Biochemist: The target is a bacterial noncanonical pyrimidine nucleotidase of the YjjG family, and the site is a surface where loops meet strands and helices. The binder is a nanobody, numbered sequentially rather than by an antibody scheme.

The target sequence is: MSDLKPKFIYFDLDDTLLDHKKAEQNGLKDVHRHFEEFNDISLDSLIATYHTINKGLWEEYGRGEIDRHILHRRRFEETFIELGISAALYEEAGKVYMNYYRNHWEWIAGAEEAFDRIRATYNVGIITNGFAETQWMKIKQFGFEEMVSQIVISEEIGVMKPHPKIFDHSTELVGIERSDILYVGDSLTSDVEGGKAAGWKVAWYTSNPDKKGIELADIVFNDFEELIDRIKA

The starting nanobody is: EVQLVESGGGLVQPGGSLRLSCAASGRVNLLNAMGWFRQAPGQEREFVALIKRFSGKTDYSDSAKGRFTISRDNAKNTVYLQMNSLKPEDTGVYFCAAIRLIRDLKIYWGQGTQVTVSS

Structural biologist: Every structure and outcome here comes from computer prediction, and none is measured. Each candidate is compared with the baseline, the best design so far. At first that is the starting nanobody, which has no reliable placement on the target.

Biochemist: What does R27G/R100N do, in the nanobody's CDR1 and CDR3 loops?

Structural biologist: Predicted binding is weaker. Two positive charges go, but neither design is placed well enough for contacts to explain the result, and the changes cannot be judged separately.

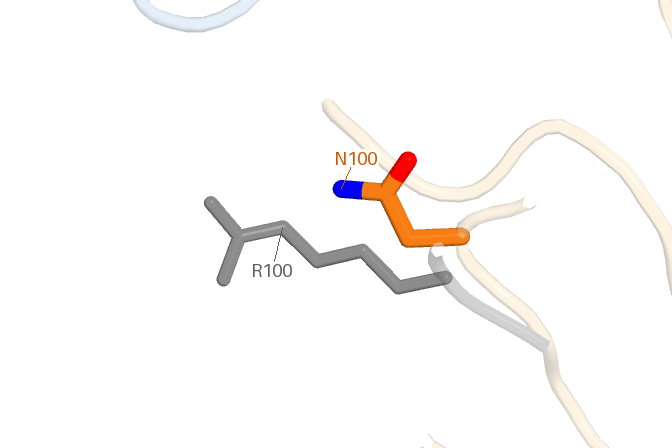
Close-up of R100N with the old binder laid onto the new pose, the old side chain gray and the new orange; target residues, blue in close-ups, are too distant to appear. In every panel, a dashed line is a polar contact in that particular model; the text goes by what most predictions agree on, which may be fewer bonds.

Biochemist: And R100Y alone?

Structural biologist: It also weakens predicted binding. An aromatic ring replaces the charged CDR3 side chain, so charge may matter here, though both poses are uncertain.

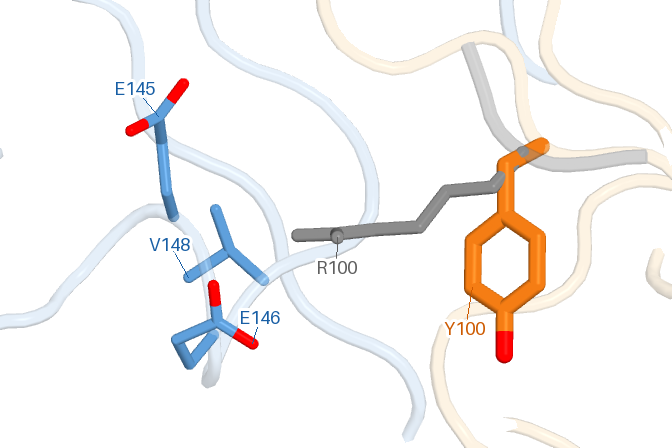
R100Y with target residues E145, E146 and V148.

Biochemist: What about I102S, further along CDR3?

Structural biologist: Binding is predicted to be weaker. Serine is smaller and more polar than isoleucine, which hints at a need for hydrophobic bulk, but there is no dependable pose to check that against.

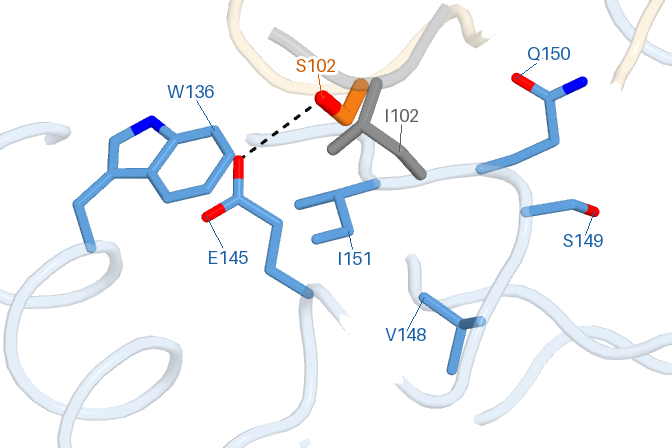
I102S with target residues including E145, V148, S149 and I151.

Biochemist: How does F54M in CDR2 fare?

Structural biologist: Predicted binding is far stronger, and this becomes the baseline. The nanobody now takes a credible position, with M54 against the target's N123, V174 and I176. Flexible methionine probably fits this partly hydrophobic patch in a way that a rigid phenyl ring cannot.

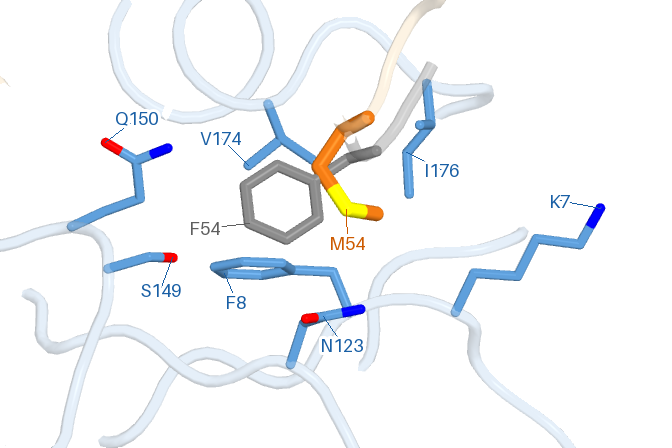
F54M with target residues including N123, V174 and I176.

Biochemist: What happens next door, with S55M?

Structural biologist: That makes predicted binding far weaker. S55 rests against G175 in a target loop, and with methionine the pose becomes unreliable. Such a close approach to glycine may leave room only for a small side chain.

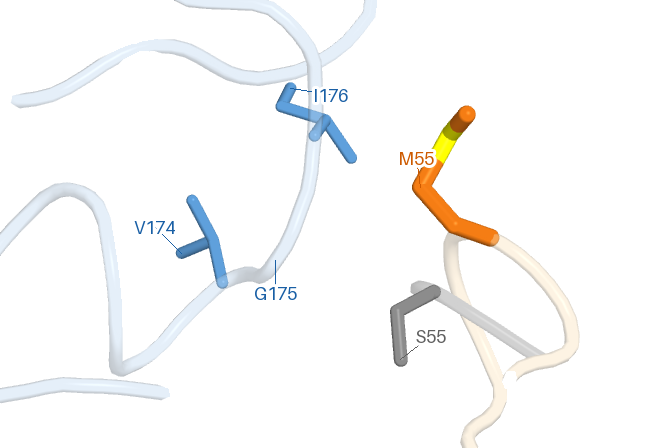
S55M with target residues V174, G175 and I176.

Biochemist: And L30K/N32T in CDR1?

Structural biologist: Far weaker predicted binding again. In the baseline, L30 lies against the target's E146, M147 and V148, while N32 grazes S149 and Q150. The candidate cannot be placed with confidence. Putting a charge against methionine and valine could be costly, but the threonine may also contribute.

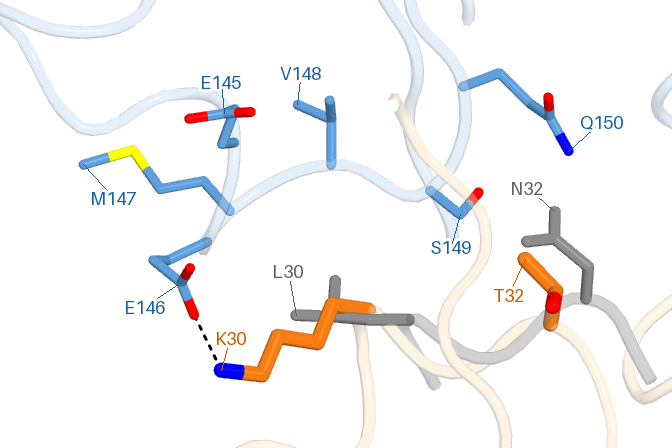
L30K/N32T with the target stretch from E145 to Q150.

Biochemist: What does R53G do in CDR2?

Structural biologist: Predicted binding weakens. R53 hydrogen-bonds to the target's N123, whereas glycine makes no lasting contact. Losing that bond is a plausible cause, and glycine may also loosen the loop carrying M54.

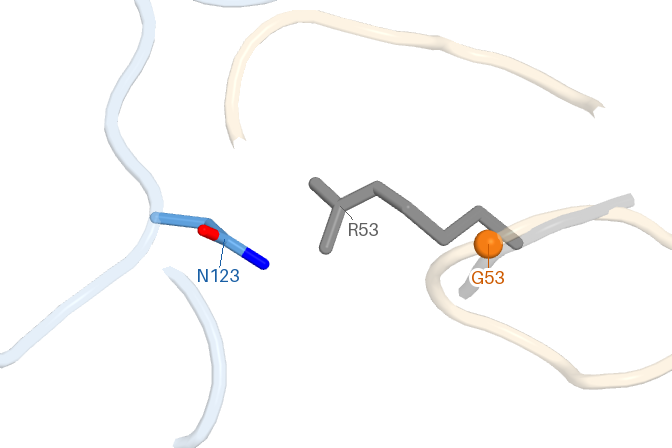
R53G with target residue N123.

Biochemist: What about R27A in CDR1?

Structural biologist: Predicted binding is essentially unchanged, so the baseline keeps R27. Arginine touches the target's E146 and forms a salt bridge with it, while alanine has no steady partner. That bridge apparently adds little, as can happen when water competes for charged groups.

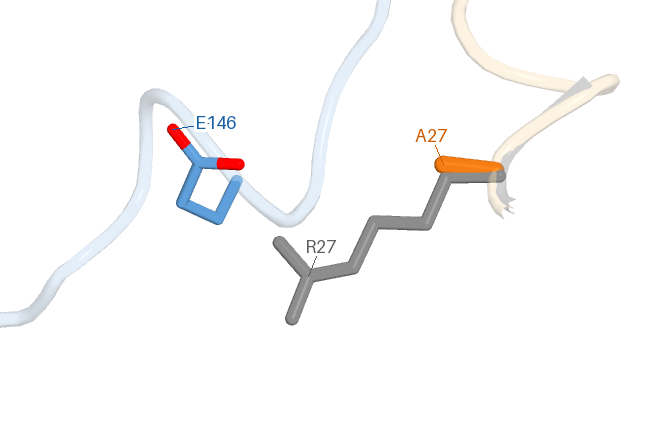
R27A with target residue E146.

Biochemist: How does R53K/R103Y, spanning CDR2 and CDR3, turn out?

Structural biologist: Binding is predicted to be far weaker. The baseline has R53 bonded to the target's N123, and R103 lying against W136 with a salt bridge to E156. The candidate has no trustworthy pose. Lysine keeps the charge but alters reach and hydrogen bonding, and tyrosine cannot form a salt bridge, so either change could be responsible.

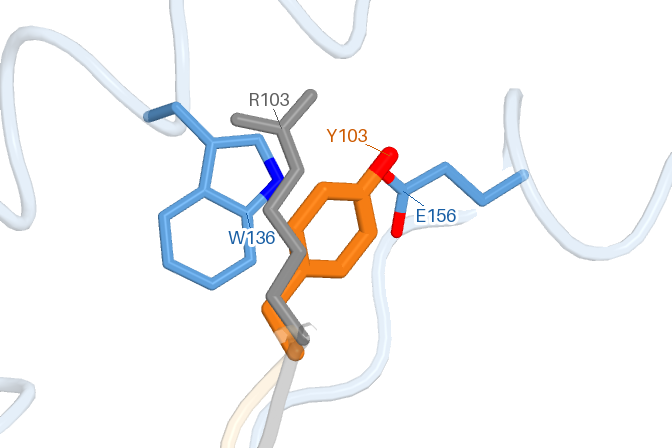
R103Y, with the variant laid onto the earlier design's pose, beside target residues W136 and E156.

Biochemist: And N29R in CDR1?

Structural biologist: It strengthens predicted binding and joins M54 in the baseline. N29 only brushes the target's R119, N123 and S149. Arginine settles against T121, in a target helix, and hydrogen-bonds to its backbone. The longer side chain seems to turn a glancing contact into a definite one.

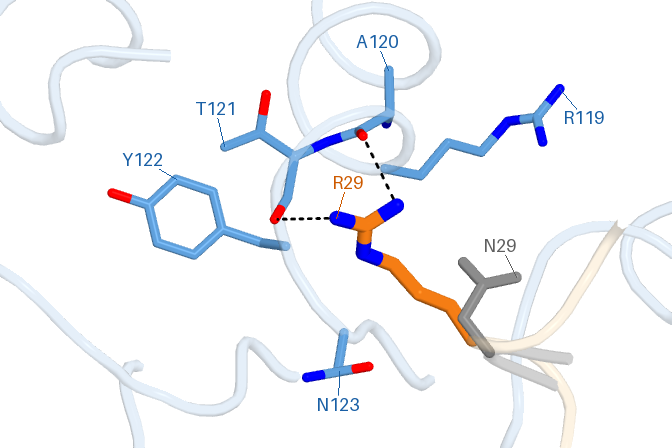
N29R with the target stretch from R119 to N123.

Biochemist: What comes of L30I/R100K, in CDR1 and CDR3?

Structural biologist: Predicted binding is stronger, and both changes are carried forward. I30 keeps leucine's contacts with the target's M147 and V148 but drops E146. K100, like arginine, hydrogen-bonds to the backbone of the target's E145 and forms a salt bridge with E146. Each position keeps its chemistry in a new shape. The contacts do not explain the gain, and neither change can take the credit alone.

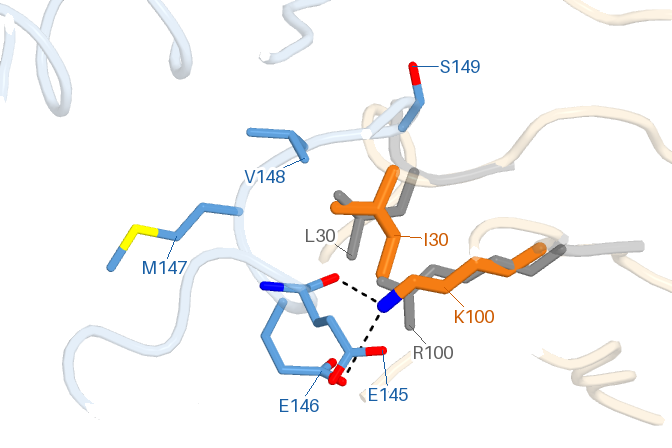
L30I/R100K with the target stretch from E145 to S149.

Biochemist: What about R27N/N32Y in CDR1?

Structural biologist: Predicted binding stays about level, and the baseline stands. R27, by now only skimming the target's E146, gives way to an asparagine that hydrogen-bonds to that residue's backbone, and the binder's I30 gains contact with E146 too. Meanwhile, N32's hydrogen bond to the backbone of the target's S149 is exchanged for faint tyrosine contacts with Q150 and L173. Gains and losses may cancel.

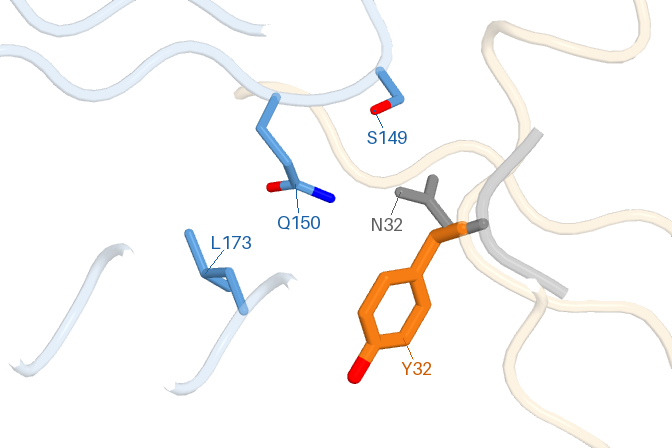
N32Y with target residues S149, Q150 and L173.

Biochemist: How does R29Y compare?

Structural biologist: It gives weaker predicted binding. In this baseline, R29 hydrogen-bonds to the backbone of the target's A120 and T121, and lies against both and N123. Tyrosine covers these residues plus Y122 and makes a backbone hydrogen bond with N123. However, the bonds to A120 and T121 disappear, as does the one from the binder's R53 to N123. Broader packing apparently does not repay those losses.

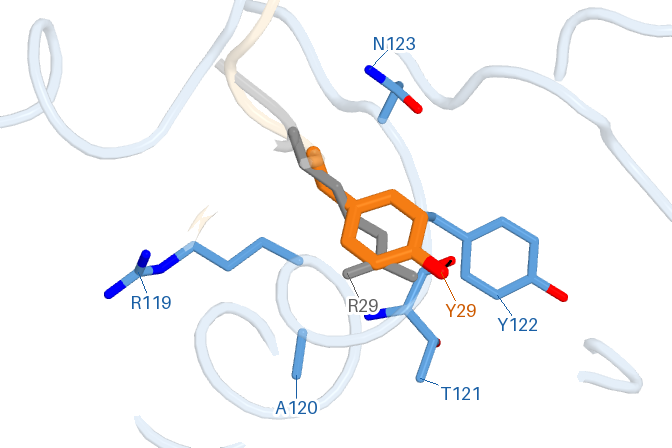
R29Y with the target stretch from R119 to N123.

Biochemist: And R103N in CDR3?

Structural biologist: Predicted binding comes out weaker. Both side chains touch the target's W136, and R103's earlier bridge to E156 is already absent from this baseline, so the contacts offer no clear reason. Arginine's length and charge may simply suit a tryptophan neighbour better.

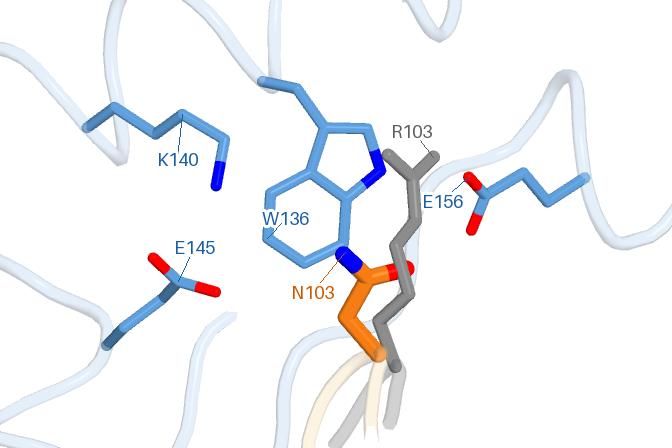
R103N with target residues W136, K140, E145 and E156.

Biochemist: What does I30L/M54F do?

Structural biologist: It leaves predicted binding far weaker. In the baseline, I30 meets the target's M147 and V148, and M54 nestles among K7, F8, N123, V174 and I176. With both starting residues restored, the placement becomes uncertain. Phenylalanine is the likelier cause, because F54M alone has a large effect while L30 is present, though a cost from leucine is possible too.

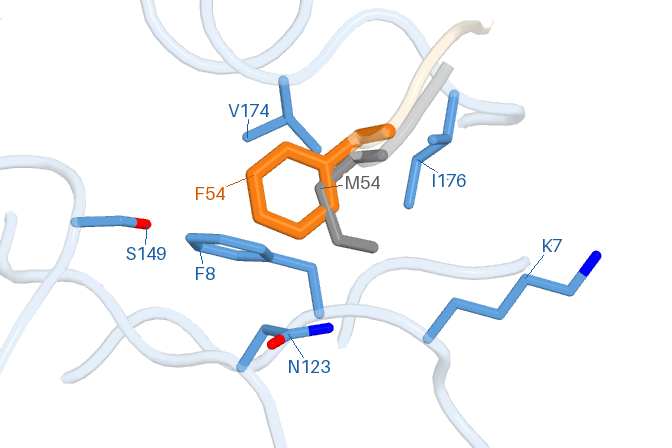
M54F with target residues including K7, F8, N123, V174 and I176.

Biochemist: Which design is best overall?

Structural biologist: The one carrying N29R/L30I/F54M/R100K. Its predicted binding is far stronger than the starting nanobody's, and its interface is modelled with moderate confidence.

Its sequence is: EVQLVESGGGLVQPGGSLRLSCAASGRVRILNAMGWFRQAPGQEREFVALIKRMSGKTDYSDSAKGRFTISRDNAKNTVYLQMNSLKPEDTGVYFCAAIKLIRDLKIYWGQGTQVTVSS

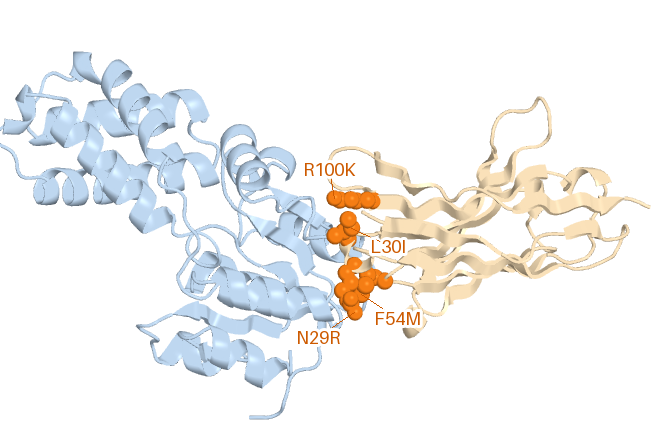
The whole final complex, with the target pale blue, the binder pale orange and side chains that differ from the start as orange spheres.

Biochemist: So what does this target want from a binder?

Structural biologist: In CDR2, the predictions favor flexible, hydrophobic methionine at 54 for the target patch around F8, V174 and I176. They favor arginine beside it at 53, reaching the target's N123, and a small serine at 55, against G175.

In CDR1, they favor arginine at 29, donating hydrogen bonds to the target backbone at A120 and T121, and an aliphatic residue at 30, against M147 and V148. The binder's N32 adds a bond to the target backbone, while position 27 seems tolerant.

In CDR3, they favor a positive charge at 100 for the target's E146, hydrophobic bulk at 102 for V148 and I151, and arginine at 103 for W136.

Above all, they argue against phenylalanine at 54 and a long side chain at 55, and also against tyrosine at 29 or 100, glycine at 53, serine at 102 and asparagine at 103. L30K/N32T and R53K/R103Y are strongly disfavored as pairs.